Student: The target is conserved oligomeric Golgi complex subunit 7 from flowering plants, at a site made of helices and loops.

Its sequence is: SQVAEGATALFMEQLRGIHYITDRGAQQLAADIEYLNNVLSALSMPIPPFLSTFHACISTPRDQVRDLIKSDGGAQLDLPTAHLVSKIRRISLE

The starting antibody Fv is: VH: QVQLQESGPGLVKPSQTLSLTCSFSGFSLSTSAMAVGWIRQPSGKGLEWLAHISYRDFKDYNPSLKSRLTISKDTSKNQVSLKITSVTAADTAVYFCARSYYLNHNPIDWGQGTLVTVSS VL: DIQMTQSTSSLSASVGDRVTITCRASQDISNQLSWYQQKPGKAVKLLIYYASSLKSGVPSRFSGSGSGTDYTLTISSLQQEDFATYFCLQYYQLPLTFGQGTKLEIK

The two are predicted to dock like this:
Amino acid sequence: SQVAEGATALFMEQLRGIHYITDRGAQQLAADIEYLNNVLSALSMPIPPFLSTFHACISTPRDQVRDLIKSDGGAQLDLPTAHLVSKIRRISLE
Amino acid sequence: QVQLQESGPGLVKPSQTLSLTCSFSGFSLSTSAMAVGWIRQPSGKGLEWLAHISYRDFKDYNPSLKSRLTISKDTSKNQVSLKITSVTAADTAVYFCARSYYLNHNPIDWGQGTLVTVSS
Amino acid sequence: DIQMTQSTSSLSASVGDRVTITCRASQDISNQLSWYQQKPGKAVKLLIYYASSLKSGVPSRFSGSGSGTDYTLTISSLQQEDFATYFCLQYYQLPLTFGQGTKLEIK
């Protein structure tokens, strides 16, 4: 599980480096995060809050992301991560 | 606003299959990374998580009950269903459905619950 | 499975009192703990998530604290509407597991 923790940390670092993603790319990335979650679950490891928030924001339709972040759903989100994803997807929160 | 409402048979005989439906509004299991799960509470006792189903149709079950549980969804109707086979008096409880984010699992919004009694 | 223990099954208190309810996990759950309020015949209400984060719309007299295995819900000045049963939940790993509940009663 040290390998799984290290791989997860490297993956999160790569996500932090994304500057732009298309809607199709967002769908693929959501699937990649879900695959990682399946691996972590098989190892009885929890998913980090950064990844669960990243996934929620990347998997949400473009026209619903602002409401997600500003509604009571935002109460469960890591807001710095949510703002990062909105920028990567070029979604205005204003 | 998010709303969930449980419906069930009220009374079920031992050895039969209990079927429950959760109808919800204010979110969609086809377009949002959400999950809907079931939790029950026998009278005067603690809460017990049963199962959940995600927007991508991934399912998780409480291992202690897994062989008796089936969860499914109908996204066009905004409904999630739970079946419990071979019921006994131990399955008498108030049954709640609840919404969470898929990868978070924390129940955010709950229904009011529906009582199911297993009795001859 | 992670066992959640609320050592106090009931508490008596008066309006205006400061009330503390505790919850202990059988292992470190990395603050992935929620507190809920339950009243008979009503939908269960989420108060606190991630150990200390207040859900939108919940009065500020509610607060959560703790880490690792030990967590606390505090009501700073008890109101009439706060008499209810309070449960903790861990969502660190499946199966989700709940504390037994602490019933808060009028003294």

Tutor: Every structure and outcome here is computed, not measured. Numbering runs sequentially along each chain. Antibody residues are marked heavy or light, and the rest are the target's.

Student: Light Tyr91, in CDR-L3, has no steady target contact. Does light Tyr91Gly match, exceed or fall short of the starting binding?

Tutor: It exceeds it in the prediction and becomes the working design. Glycine makes no steady contact either, but heavy Tyr101 now reaches Leu77. Removing the ring may let neighbouring loops settle.

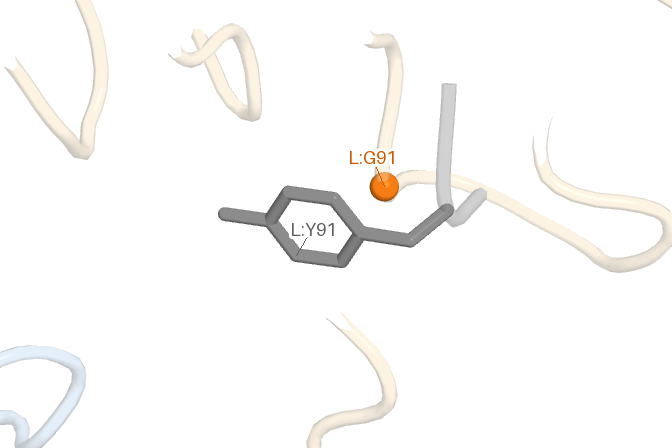
Light Tyr91Gly, with the old side chain gray and the new orange; target residues, otherwise blue, are too distant to appear. These views use one predicted model apiece and draw its polar contacts as dashes; the text counts only contacts that most of the models share.

Student: Heavy Leu103, in CDR-H3, nestles against Asn37, Ile47, Ser52 and His55. Does heavy Leu103Ile leave binding unchanged?

Tutor: No, predicted binding drops sharply, with no reliable pose. The size is the same, so branching nearer the backbone probably spoils the fit.

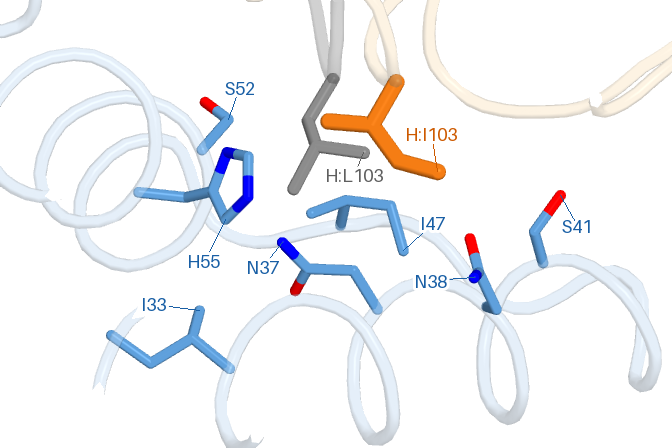
Heavy Leu103Ile among target Asn37, Ile47, Ser52 and His55.

Student: Heavy Pro107 grazes Gln76. Is the heavy Pro107Gly variant stronger or weaker?

Tutor: Neither; it is expected to bind about equally, so proline stays. Glycine has no steady contact, heavy Tyr101 leaves Gln76, and heavy Tyr102 leaves Glu34 and His55, suggesting those contacts are dispensable here.

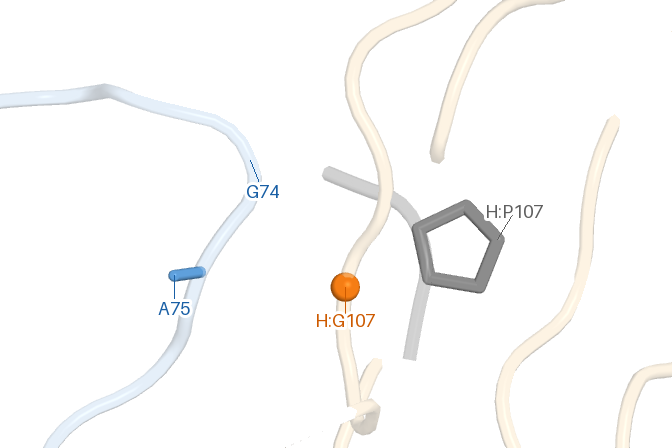
Heavy Pro107Gly near target Gly74 and Ala75.

Student: Back at the leucine between Ile47 and His55, what does heavy Leu103Tyr do to the complex?

Tutor: It greatly weakens the modelled complex, leaving its arrangement uncertain. The phenol ring is probably too large for that space.

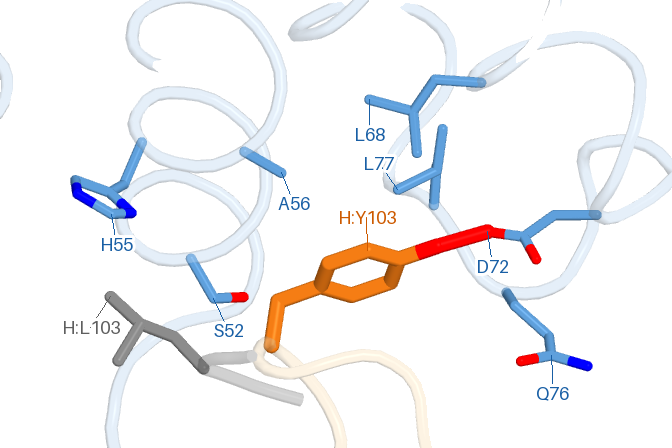
Heavy Leu103Tyr with target Ser52, His55 and Gln76.

Student: If we make heavy Leu103Phe at that same spot, do we lose affinity?

Tutor: Yes, predicted affinity falls steeply, again without a trustworthy pose. Omitting the hydroxyl is no remedy, which points to the ring's bulk or shape.

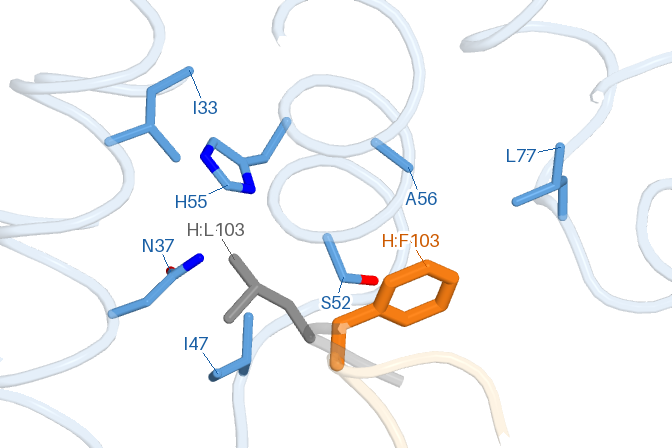
Heavy Leu103Phe with target Asn37, Ile47 and His55.

Student: Heavy Arg56, in CDR-H2, forms a salt bridge with Glu34, while framework light Tyr49 rests on Ala75 and Gln76. Does heavy Arg56Phe/light Tyr49His weaken the interaction?

Tutor: Yes, severely in the prediction, and no clear pose emerges. Phenylalanine cannot form the bridge and histidine offers a smaller ring, but this variant cannot separate their effects.

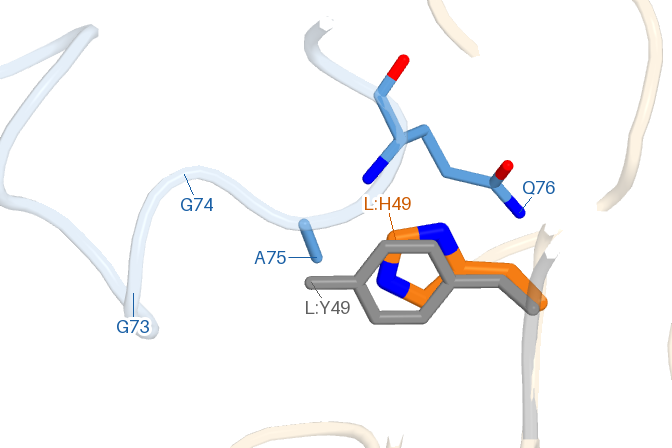
Light Tyr49His, laid onto the earlier design's pose, beside target Ala75 and Gln76.

Student: Heavy Tyr101 touches Leu68, Gln76 and Leu77, and heavy Leu103 still lies against His55 and its neighbours. Does heavy Tyr101Met/Leu103His match, exceed or fall short of the working design?

Tutor: Its computed binding falls far short, with no dependable placement. Losing an aromatic face, making the leucine site polar, or both could be responsible.

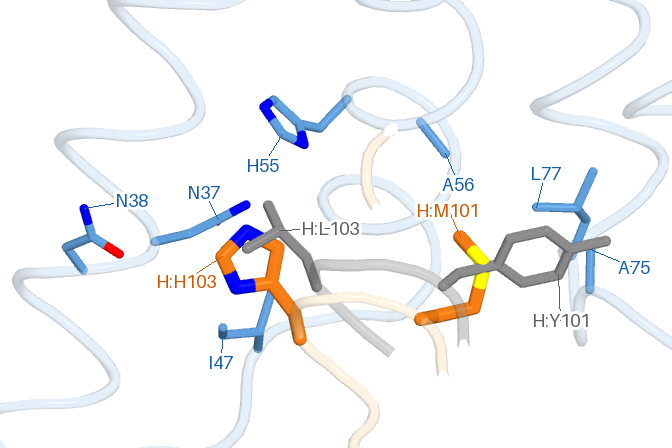
Heavy Tyr101Met/Leu103His with target Asn37, Ile47, His55 and Leu77.

Student: Does heavy Tyr101Trp, changing only the ring against Leu68 and Leu77, leave binding unchanged?

Tutor: No, predicted binding goes far down, and the pose is unresolved. Being aromatic seems insufficient; tryptophan may be too wide.

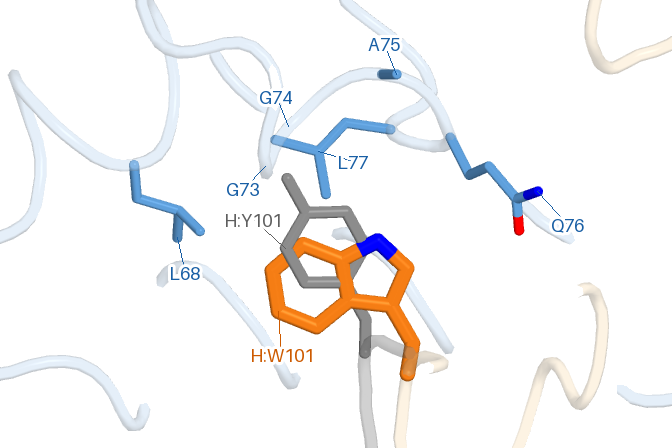
Heavy Tyr101Trp beside target Leu68, Gln76 and Leu77.

Student: Heavy Phe58 only brushes Glu34. Is heavy Phe58Leu a stronger binder or a weaker one?

Tutor: A much weaker one by prediction, with no convincing pose. So slight a contact doesn't explain that; perhaps the ring supports CDR-H2.

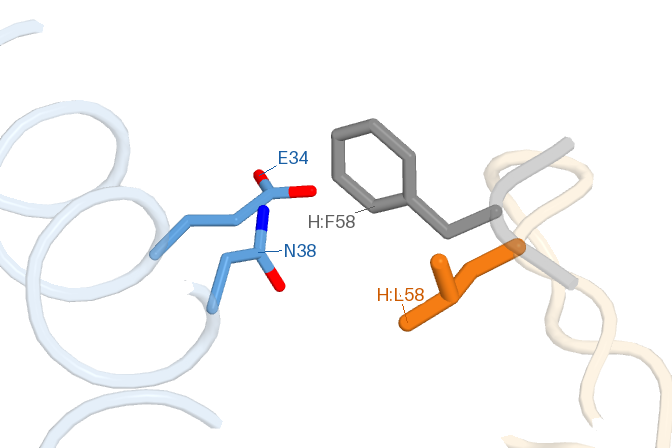
Heavy Phe58Leu near target Glu34 and Asn38.

Student: Light Gln32, in CDR-L1, just reaches Pro49. What does light Gln32Trp do to the complex's strength?

Tutor: It is predicted to weaken it greatly. The antibody cannot be placed reliably, possibly because there is no room for an indole.

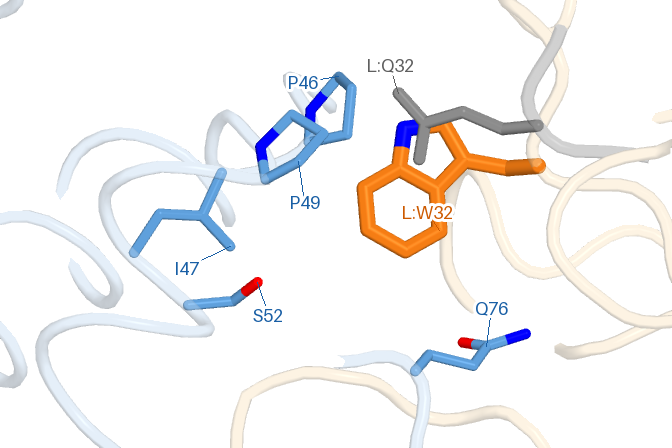
Light Gln32Trp with target Pro46, Ile47 and Pro49.

Student: Light Gln93, in CDR-L3, skims Ser44. If we make light Gln93Leu, do we lose affinity?

Tutor: No, predicted affinity rises greatly, and the mutation joins the working design. Leucine lies against Met45 and Pro46, a nonpolar patch that probably suits it better than an amide. Elsewhere, heavy Arg99 gains a salt bridge to Asp72, heavy Tyr101 meets Ala56, and heavy Asn106 meets Gln76.

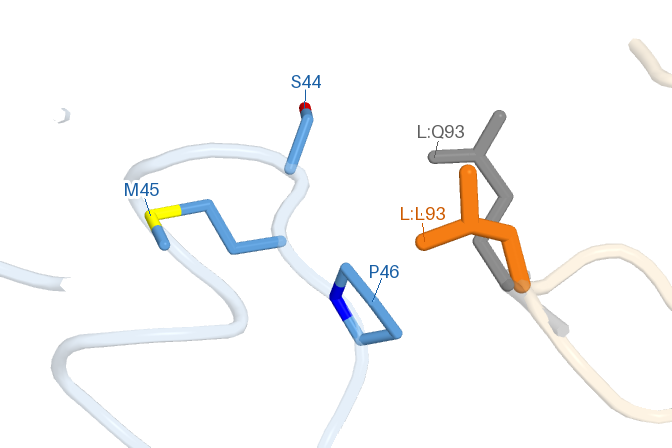
Light Gln93Leu beside target Ser44, Met45 and Pro46.

Student: Heavy Asn106 touches Gln76, and heavy Asp109 sits near the likewise negative Asp72. Does heavy Asn106Gln/Asp109Lys weaken the interaction?

Tutor: No, the modelled interaction tightens, and both mutations are kept. Glutamine still touches Gln76, and the new lysine has no steady contact. Light Lys55 now bridges to Asp72, though hydrogen bonds to Gln76 and Gly74 are lost. Relief of charge repulsion is plausible, but neither mutation can be credited alone.

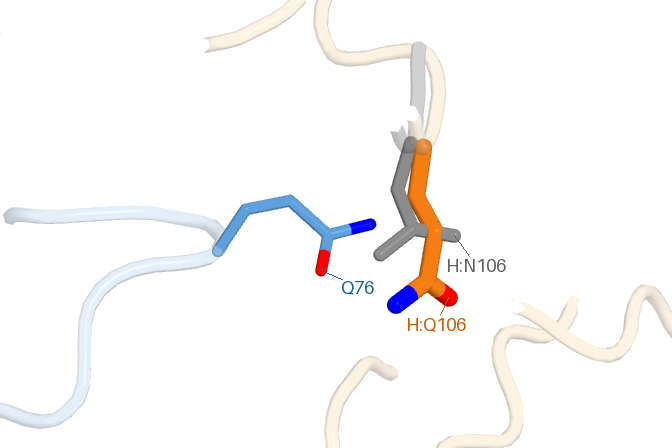
Heavy Asn106Gln beside target Gln76.

Student: Light Tyr49 covers Ala75 and Gln76. Does light Tyr49Arg retain, exceed or fall short of the working design's binding?

Tutor: It falls far short in the prediction. Arginine touches and hydrogen-bonds to Gln76 but leaves Ala75, and heavy Arg99 loses its bridge to Asp72. A flexible, charged chain apparently cannot replace the broad ring.

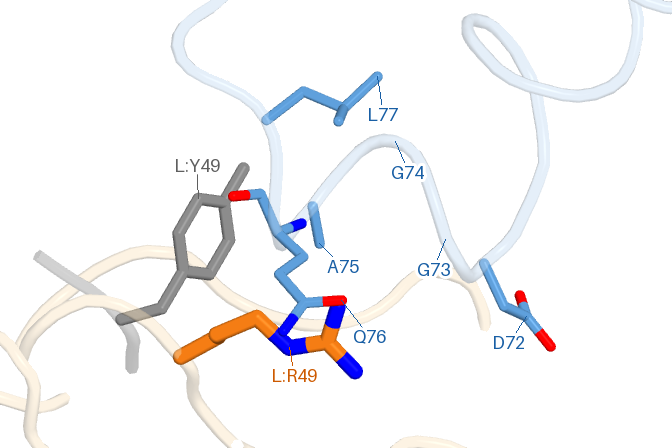
Light Tyr49Arg with target Asp72, Ala75 and Gln76.

Student: Heavy Gln106 leans on Gln76. Does heavy Gln106Leu leave binding unchanged?

Tutor: No, computed binding goes down. Leucine keeps the contact, and heavy Pro107 and light Tyr36 even gain hydrogen bonds to Gln76, so the contacts don't explain the decline.

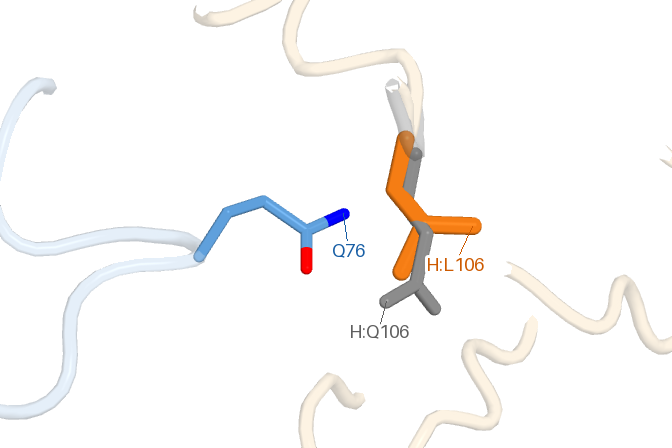
Heavy Gln106Leu beside target Gln76.

Student: Heavy Asn104 hydrogen-bonds to the Gln76 backbone. Which describes heavy Asn104Tyr, stronger or weaker?

Tutor: Much weaker, as modelled. Tyrosine keeps that bond, adds one to Thr53, and presses against Ser52, Thr53, Gln76 and Leu77. However, heavy Arg99 loses its Asp72 bridge, heavy Gln106 leaves Gln76, and light Gln32 leaves Pro49. The added bulk may displace its neighbours.

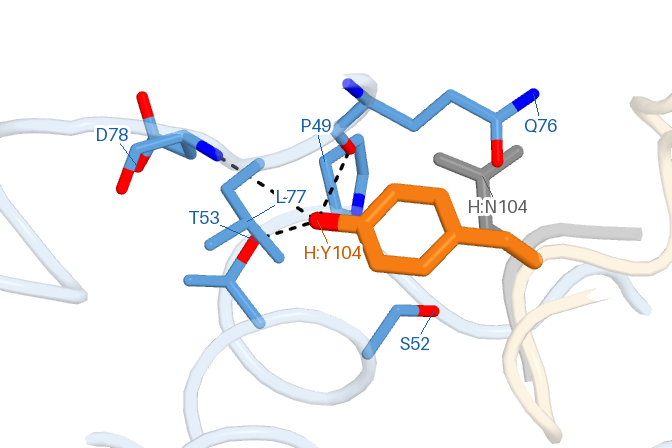
Heavy Asn104Tyr among target Ser52, Thr53, Gln76 and Leu77.

Student: Light Tyr92 sits against Pro46. What does light Tyr92Pro do to the complex?

Tutor: It strengthens the predicted complex and is carried forward. Proline touches both Pro46 and Ile47. In CDR-H1, heavy Ser32 and heavy Ala33 gain hydrogen bonds to Gln64 and Thr60 respectively, and heavy Met34 meets Leu68, although some packing on Glu34, Ser52 and Gln76 goes. A stiffer CDR-L3 may reseat the antibody.

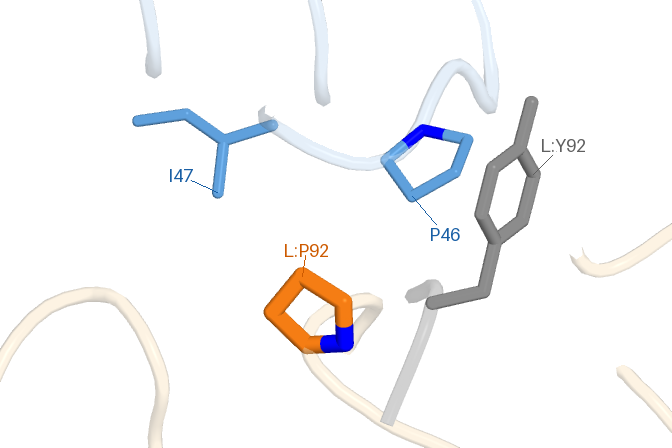
Light Tyr92Pro beside target Pro46 and Ile47, with the old binder laid onto the new pose.

Student: Light Ser56, in CDR-L2, hardly reaches Gly73. If we make light Ser56Gln, do we lose affinity?

Tutor: No, expected affinity is about the same, and serine stays. Glutamine settles against Gly73, while heavy Tyr55 loses its hold on Glue34 and His55, so the changes may cancel.

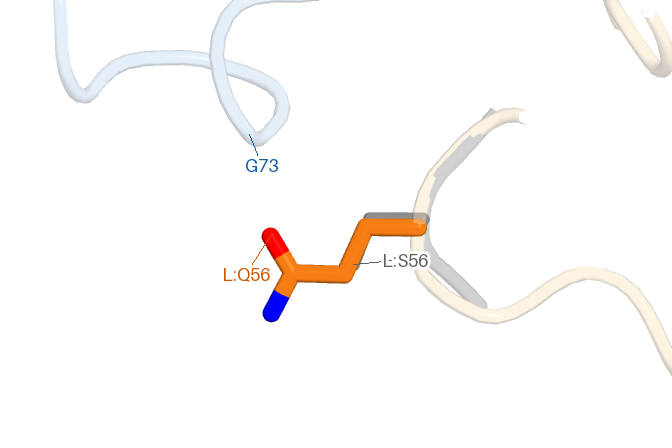
Light Ser56Gln beside target Gly73.

Student: Light Tyr49 still lies over Ala75 and Gln76. Does light Tyr49His alone weaken the interaction?

Tutor: Yes, the predicted loss is large. Histidine keeps Gln76 but not Ala75, and heavy-chain contacts with Thr60, Leu68 and Ser71 are lost. As with arginine, covering less of this loop seems costly.

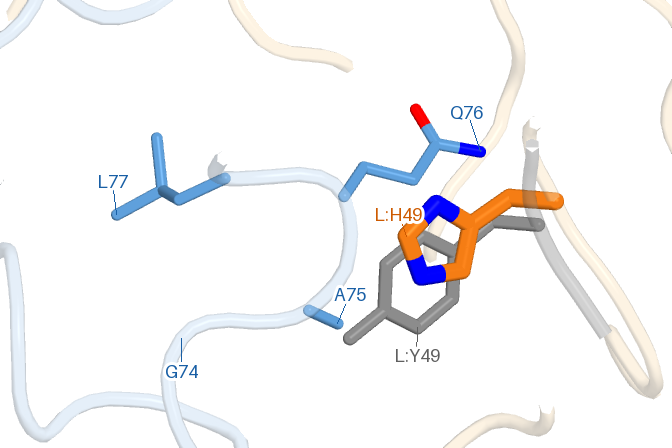
Light Tyr49His with target Gly74, Ala75 and Gln76.

Student: Which design comes out best overall?

Tutor: The one carrying light Tyr91Gly/Tyr92Pro/Gln93Leu and heavy Asn106Gln/Asp109Lys, predicted to bind far better than the start, with a confidently modelled interface.

Its sequence is: VH: QVQLQESGPGLVKPSQTLSLTCSFSGFSLSTSAMAVGWIRQPSGKGLEWLAHISYRDFKDYNPSLKSRLTISKDTSKNQVSLKITSVTAADTAVYFCARSYYLNHQPIKWGQGTLVTVSS VL: DIQMTQSTSSLSASVGDRVTITCRASQDISNQLSWYQQKPGKAVKLLIYYASSLKSGVPSRFSGSGSGTDYTLTISSLQQEDFATYFCLQGPLLPLTFGQGTKLEIK

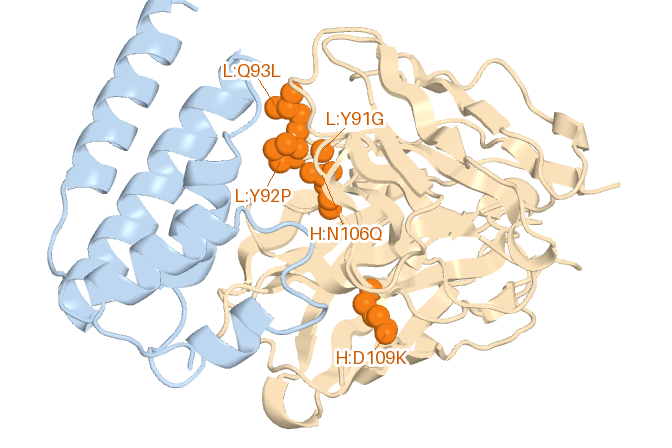
The final complex, target pale blue and binder pale orange, with side chains that differ from the start as orange spheres.

Student: What does this target want from a binder?

Tutor: The predictions favor a closely fitted core: leucine at heavy 103 against Asn37, Ile47 and His55, tyrosine at heavy 101 against Leu68, Gln76 and Leu77, and tyrosine at light 49 over Ala75 and Gln76. In CDR-L3, they favor glycine at light 91, then nonpolar proline and leucine along the target's Ser44 to Ile47 stretch.

They also favor complementary charge, with heavy Arg56 facing Glu34, heavy Arg99 facing Asp72, and probably no acid at heavy 109. Glutamine is preferred to leucine at heavy 106. They argue against reshaping the core side chains, replacing heavy Phe58 with leucine, or placing large rings at light 32 or heavy 104, where even added contacts need not mean better predicted binding.